# Side-chain swaps in a nanobody against tubulin-specific chaperone A

The starting design is a 125-residue nanobody (VHH) modelled against a largely helical, acidic face of tubulin-specific chaperone A from Trichonephila clavata. All structures and binding outcomes here come from computation, and none has been measured.

Target: MSKEILVVLNRKRGSVKTQLTRIKDFINNPDEKDKIKLELKMDTLKSLRIKLSDIRNEYYEVVTKESDLEPLELEILDLEDDCEDIQSSSMEKFAELSQLL

Starting design: QVQLVESGGGVVQPGRSLRLSCAASGSVSSIHRMGWYRQAPGKQRELVASIRSEGGRTNYADSVKGRFTISRDNSKNTMYLQMNSLKPEDTAVYYCYARTGSFLDSPPGEIKDYWGQGTQVTVSS

In silico complex, binder last:
């Protein structure tokens, strides 16, 4: 198993976490009212979900010890669920901003 | 500081149903996610199903979608796995797990995983 591949995967997961945090902060900021920026964040969210799926599959290819894999699976599962929650909040904010003409 | 106790395993014929239970005690308000892993002899332990405490969002392995249903009874601090249309390939030891904290919102040191001892499910003629 290449240690270098695992380091890259862990860094990709950390980047997804950082980007999700930024999107969540944008959605929760009541002063942020730019509907075009919101649409771009929602598009970014879609790409992050694909990246998480790819990271999960690569973990299965490179991590052979089950006790090392299980924590990674649960971290990815948490991020995937966070994506679903953030998507729901973004749709609510999009509706609110669409009423402010 | 979370204790998990599984029950409901057994031997059943293919096509029948079982309901697994996992009773949680201790610091149950800190639980963010609960779920089930299973391990068949000679195979890797695999995630079967999970449920989030807030919002109740569920996740399932592809191999059990449409047959298994995870649920919680908050009044009893108990999680269930309803297993329908059981197949011989579902034969495994089933482990309850719980995770406190979330990766996005919690400091890394506050995320803890807890496991039950496991309950055997055997599906055979």
């Amino acid at each position: 198993m290449s240690k270098e591949i695992l380091v890259v995967l862990n860094r990709k997961r950390g980047s997804v976490k950082t980007q999700l945090t930024r999107i969540k902060d944008f959605i929760n900021n009541p002063d942020e009212k730019d509907k075009i920026k919101l649409e771009l964040k929602m598009d970014t969210l879609k790409s992050l979900r694909i990246k998480l799926s790819d990271i999960r599959n690569e973990y299965y290819e490179v991590v052979t010890k089950e006790s090392d894999l299980e924590p990674l699976e649960l971290e990815i599962l948490d991020l995937e669920d966070d994506c679903e929650d953030i998507q729901s909040s973004s749709m609510e904010k999009f509706a609110e901003l669409s009423q402010l003409l | 500081q979370v204790q998990l106790v599984e029950s409901g395993g057994g031997v059943v014929q293919p096509g029948r149903s079982l309901r697994l239970s996992c009773a949680a005690s201790g610091s149950v308000s800190s639980i963010h996610r609960m779920g089930w892993y299973r391990q068949a002899p000679g195979k890797q332990r695999e995630l079967v199903a999970s449920i989030r405490s807030e919002g109740g969002r569920t996740n399932y392995a592809d191999s059990v979608k449409g047959r298994f249903t995870i649920s919680r009874d908050n009044s009893k601090n108990t999680m269930y796995l309803q297993m329908n249309s059981l197949k011989p390939e579902d034969t495994a030891v089933y482990y309850c797990y719980a995770r406190t904290g979330s990766f996005l919102d919690s400091p890394p040191g506050e995320i803890k995983d807890y496991w039950g001892q496991g309950t055997q499910v055997t599906v055979s003629s």

Numbering is sequential along each chain, not by an antibody scheme. Binder arginines 33 (CDR1), 52 and 57 (CDR2) and 99 (CDR3) pair with target D78, D81, D82 and D85. CDR3 also reaches a second helical stretch, from target K17 to K24, while framework Y37, Q39 and R45 meet target E66, E70 and E73.

Each variant is built on and compared with the template, the best design so far. Swaps always name binder residues.

## S50G/R52K

Once S50G/R52K is introduced, the predicted interaction weakens. In CDR2, S50 only grazes target L77, whereas R52 bridges target D82 and D85 and hydrogen-bonds to the D81 backbone. Lysine keeps the charge but may not span as many partners. The variant has no reliable pose.

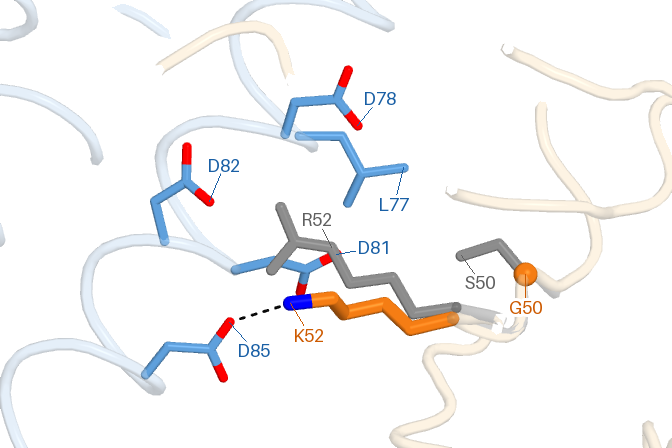
S50G/R52K near target L77, D81, D82 and D85, with old side chains gray, new ones orange and target residues blue. Only one of the repeated predictions is pictured each time, with dashes for its possible hydrogen bonds; the description keeps to bonds found in a majority of the models.

## R52K/R99S

R52K/R99S appears to hurt predicted binding severely. Besides altering R52, it removes the arginine that lies against target L74 and pairs with D78. Serine is too short and uncharged to imitate this, although the uncertain pose leaves the new contacts unknown.

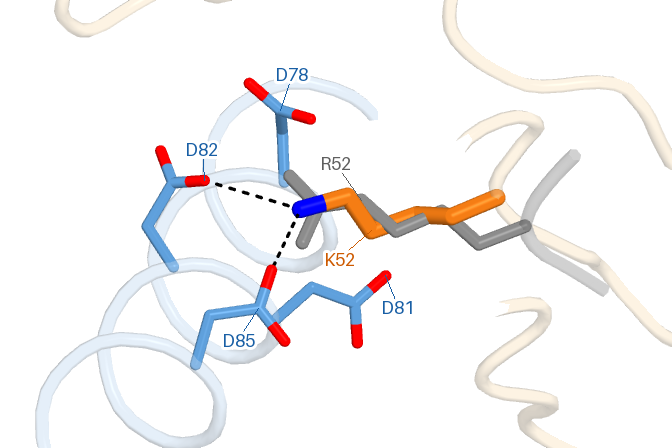
R52K beside target D78, D81, D82 and D85.

## R33Y/F103H

With R33Y/F103H in place, the binder is expected to bind far worse. R33 bridges target D78 and D81, and CDR3's F103 rests on target K17, E75 and L79. The model cannot place the variant confidently, so lost charge and reduced hydrophobicity both remain possible causes.

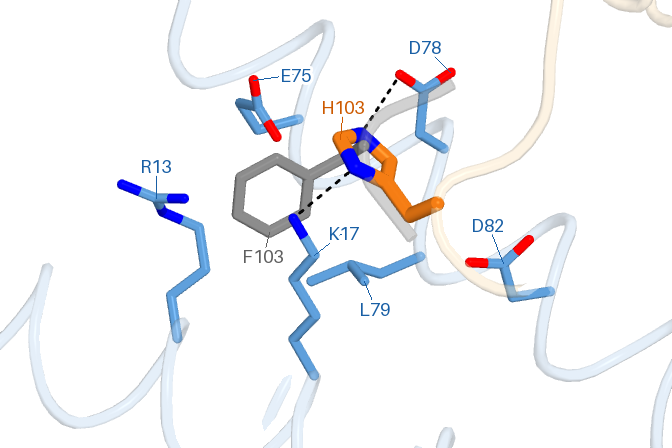
F103H among target K17, E75, D78 and L79.

## L104F/D105S

After L104F/D105S, the modelled interaction weakens. In CDR3, L104 fits against target L20, T21 and D82, and D105 pairs with target K24. Phenylalanine adds bulk and serine gives up the charge, but no dependable pose shows which matters.

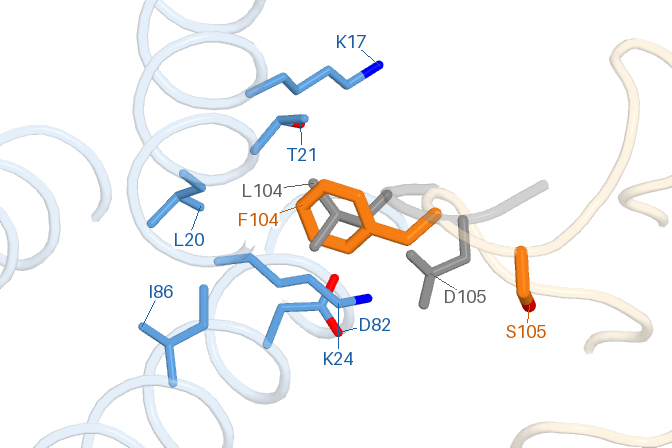
L104F/D105S near target L20, T21, K24 and D82.

## R33G/L104F

R33G/L104F is predicted to harm binding greatly, and its placement is unresolved. Glycine leaves nothing to cover target L77 or pair with D78 and D81. The larger drop than with L104F/D105S suggests that R33 matters more than D105.

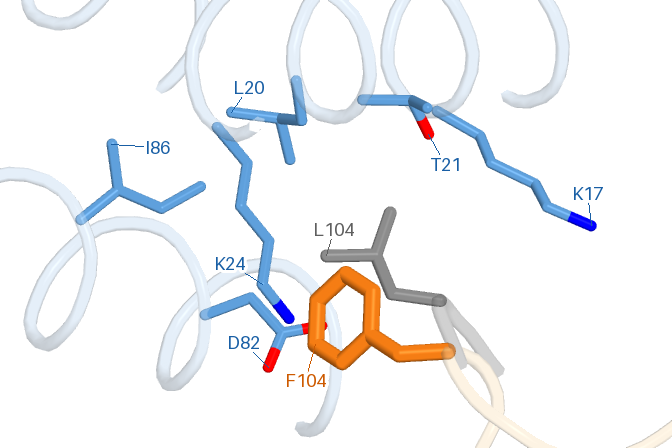
L104F near target L20, T21 and D82, overlaid on the template's pose.

## G101Y/D105E

Carrying G101Y/D105E, the binder is expected to bind much worse. G101 in CDR3 only brushes target D78, so tyrosine may instead disturb the loop's shape. Glutamate lengthens the partner of target K24. No credible pose emerges to test either idea.

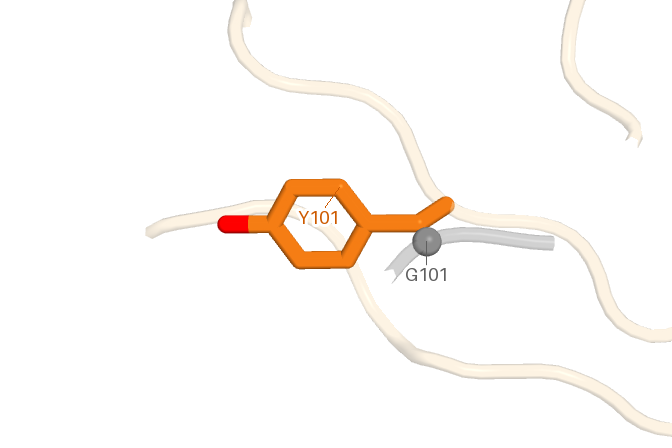
G101Y overlaid on the template's pose, with no target residue near enough to draw.

## R33K/Y97F

Introducing R33K/Y97F weakens the computed interaction and leaves the docking uncertain. Y97 in CDR3 contacts target L74, and phenylalanine loses only its hydroxyl. Lysine retains a positive charge but lacks arginine's broad guanidinium group, which may be needed to engage both target D78 and D81.

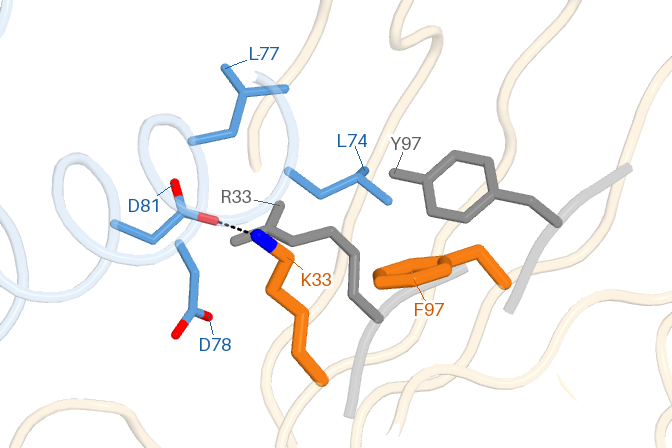
R33K/Y97F beside target L74, L77, D78 and D81.

## R33P/L104A

R33P/L104A seems to damage predicted binding heavily, again without a trustworthy pose. Proline removes two salt bridges and constrains CDR1, while alanine offers little surface to target L20 and T21. None of these variants displaces the starting design.

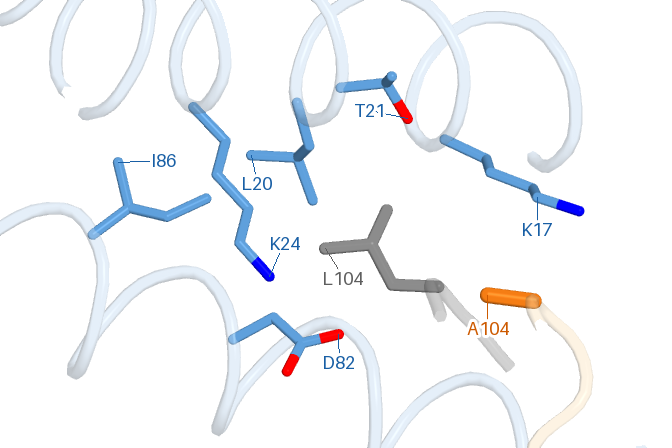
L104A near target L20, T21 and D82, overlaid on the template's pose.

## N59H/Y97F

With N59H/Y97F, the binder is predicted to bind better, and this variant becomes the template. H59 in CDR2 keeps asparagine's contact with target L77 and hydrogen bond to D81, and F97 stays on target L74. Binder R57 gains a salt bridge to D81, while R52 loses its D82 bridge and D81 backbone bond. These contacts do not clearly explain the gain, but the tolerance of F97 points to R33K as the earlier liability.

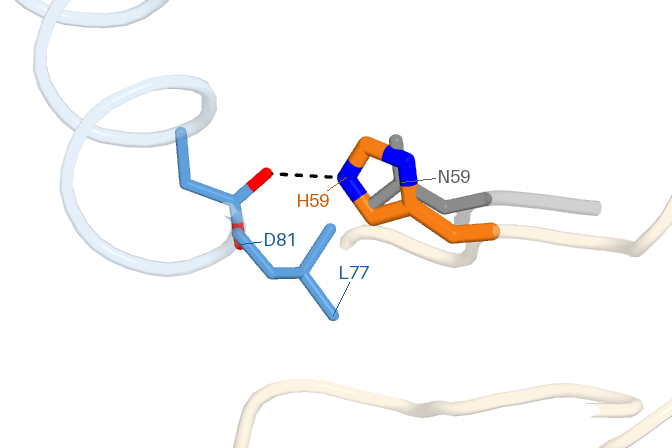
N59H beside target L77 and D81.

## R52N/R99L

Once R52N/R99L is introduced, the modelled interaction weakens. N52 hydrogen-bonds to target D81 and L99 still touches L74, but the salt bridges to D85 and D78 are gone. Binder R57 also loses its D81 bridge, and F103 leaves target R13 and K17. Neutral side chains probably complement this acidic patch less well.

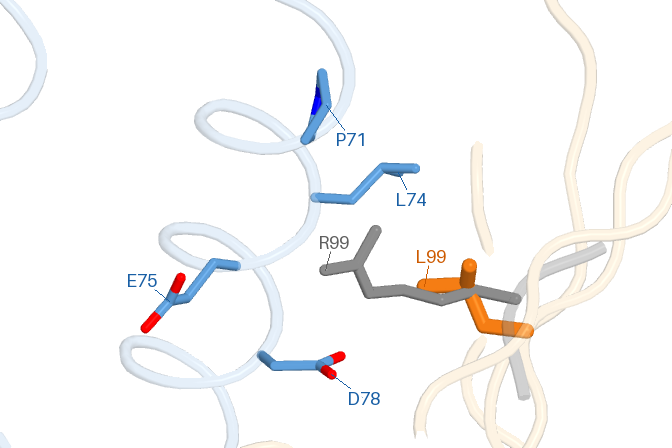
R99L near target L74 and D78.

## F97L/D113E

F97L/D113E appears neutral for predicted binding, so the template stays. Leucine maintains the contact with target L74, suggesting that a ring is optional. In CDR3, E113 lies against target P71 and L74, which aspartate scarcely reached. Elsewhere, binder R52 regains target D82 as R57 loses its D81 bridge.

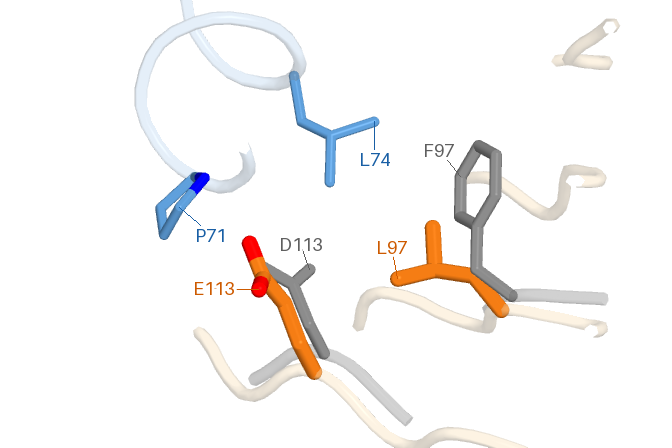
F97L/D113E beside target P71 and L74.

## R33M/R57T

With R33M/R57T in place, expected binding is far worse and no pose is convincing. Methionine could cover target L77 but cannot pair with D78 or D81. Threonine removes the bridges from position 57 to target D81 and D85, so two positive charges disappear together.

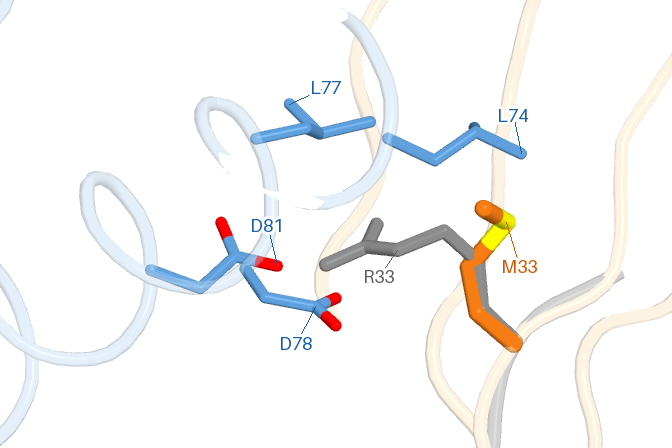
R33M near target L77, D78 and D81, overlaid on the template's pose.

## R99A/F103Y

After R99A/F103Y, the predicted interaction is essentially unaltered, and the template is kept. A99 makes no stable contact. Y103 lies on target E75 and D78, giving up R13, K17 and L79. Binder R52 picks up target D78 and D82, which may compensate for the missing R99.

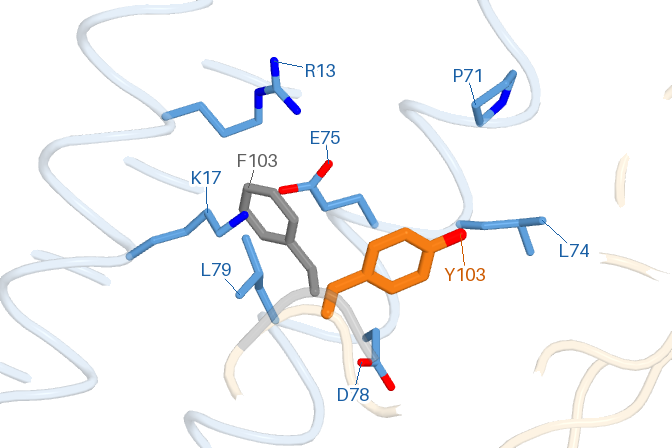
F103Y with target R13, K17, E75, D78 and L79.

## R52H/R99M

R52H/R99M seems to hurt computed binding. H52 still touches target D81 and M99 touches L74, but neither forms a salt bridge, and binder F103 loses target R13 and K17. Set against R99A/F103Y, this suggests that R99 is easier to spare while R52 remains.

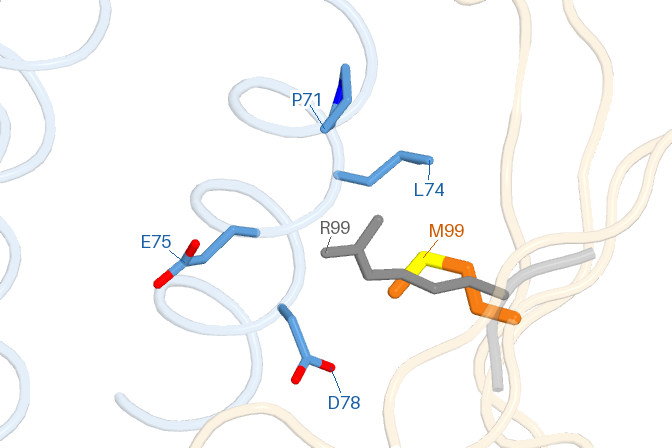
R99M near target L74 and D78.

## R57H/D113S

With R57H/D113S, the binder is expected to bind better, and the swaps are carried forward. H57 replaces salt bridges with hydrogen bonds to target E84 and D85, while binder R52 gains bridges to D81 and D82. S113 makes no lasting contact but removes a negative charge near an acidic surface. Either swap could contribute.

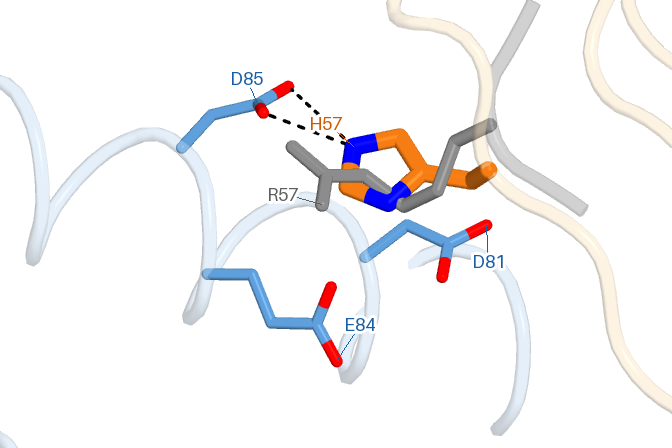
R57H beside target D81, E84 and D85.

## H57R/H59N

Once H57R/H59N restores the original residues, the predicted interaction weakens. R57 bridges target D85 but loses the E84 hydrogen bond, and N59 bonds to D81 without histidine's additional packing there. Binder R52 loses its D81 bridge, and binder H32 its hydrogen bond to target D78. The histidine pair appears to suit this patch better.

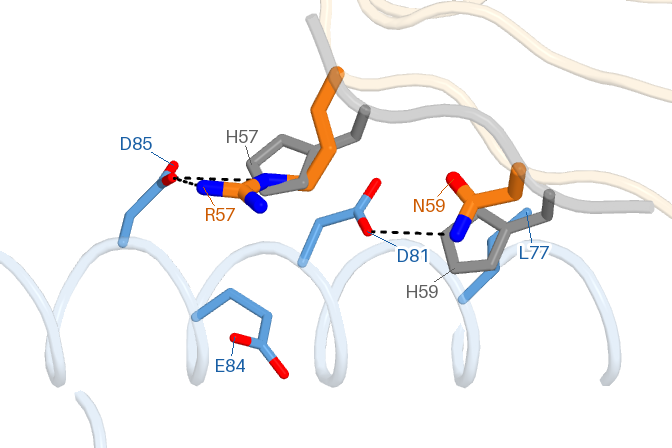
H57R/H59N near target L77, D81, E84 and D85.

## H59R/G101R

H59R/G101R appears to reduce modelled binding. R59 forms salt bridges with target D81 and E84, and R101 with D82, although binder H32 loses target D78. The added pairs do not explain the decline; crowding of positive charge or strain from replacing glycine might.

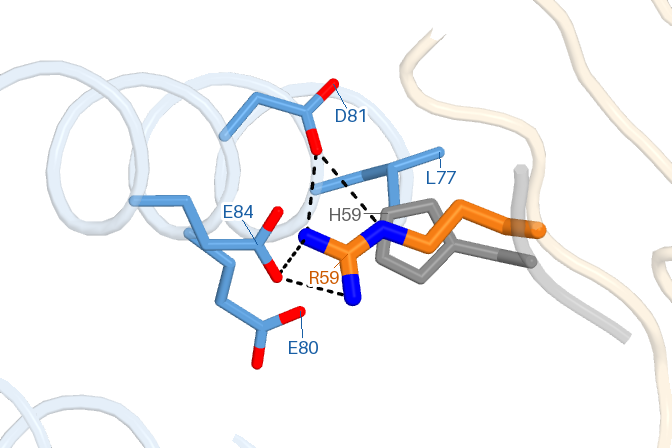
H59R near target L77, D81 and E84.

## H32N/S113L

With H32N/S113L, the binder is predicted to bind better, giving a new template. N32 in CDR1 relinquishes the hydrogen bond to target D78, which binder R52 and R99 gain bonds to instead. L113 packs against target P71 and L74, a nonpolar patch that serine left unused. That fit is a plausible source of the gain, though neither swap is tested alone.

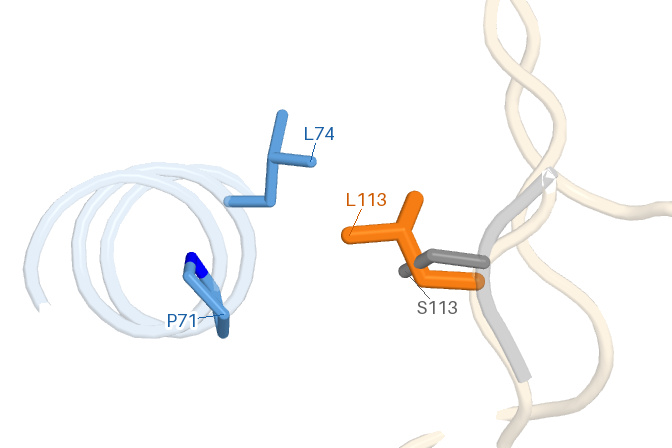
S113L beside target P71 and L74.

## The best design and what the target favors

The H32N/S113L variant is the best overall. It differs from the start by H32N/R57H/N59H/Y97F/D113L, has a confidently modelled interface and is predicted to bind far better.

Final design: QVQLVESGGGVVQPGRSLRLSCAASGSVSSINRMGWYRQAPGKQRELVASIRSEGGHTHYADSVKGRFTISRDNSKNTMYLQMNSLKPEDTAVYYCFARTGSFLDSPPGEIKLYWGQGTQVTVSS

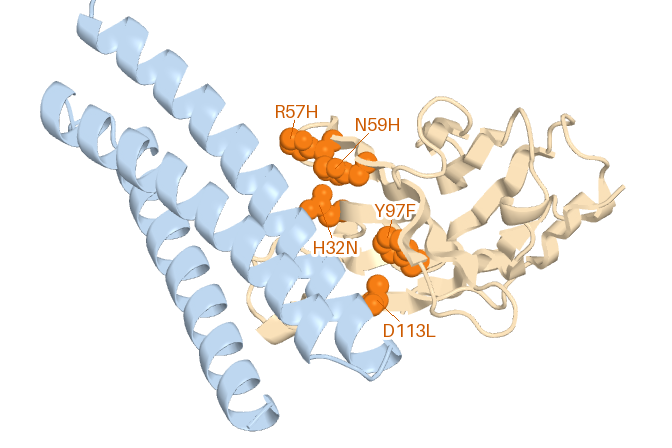
The final complex, with the target pale blue, the binder pale orange and side chains that differ from the start as orange spheres.

The predictions favor arginines at binder positions 33 and 52, facing target D78, D81, D82 and D85. Every variant replacing either fares worse, even with lysine, though always alongside a second swap. At 57 and 59, they favor histidines that both pack and hydrogen-bond along target D81, E84 and D85.

Target P71 and L74 appear to suit nonpolar side chains at binder 97 and 113. The favored designs also keep an aromatic residue at 103, L104 against target L20, D105 paired with target K24, and the framework contacts to target E66, E70 and E73.

The computed results argue against removing the two central arginines, putting bulk at G101 or resizing L104. They also caution against adding arginines simply because the target is acidic, since extra salt bridges can accompany weaker predicted binding.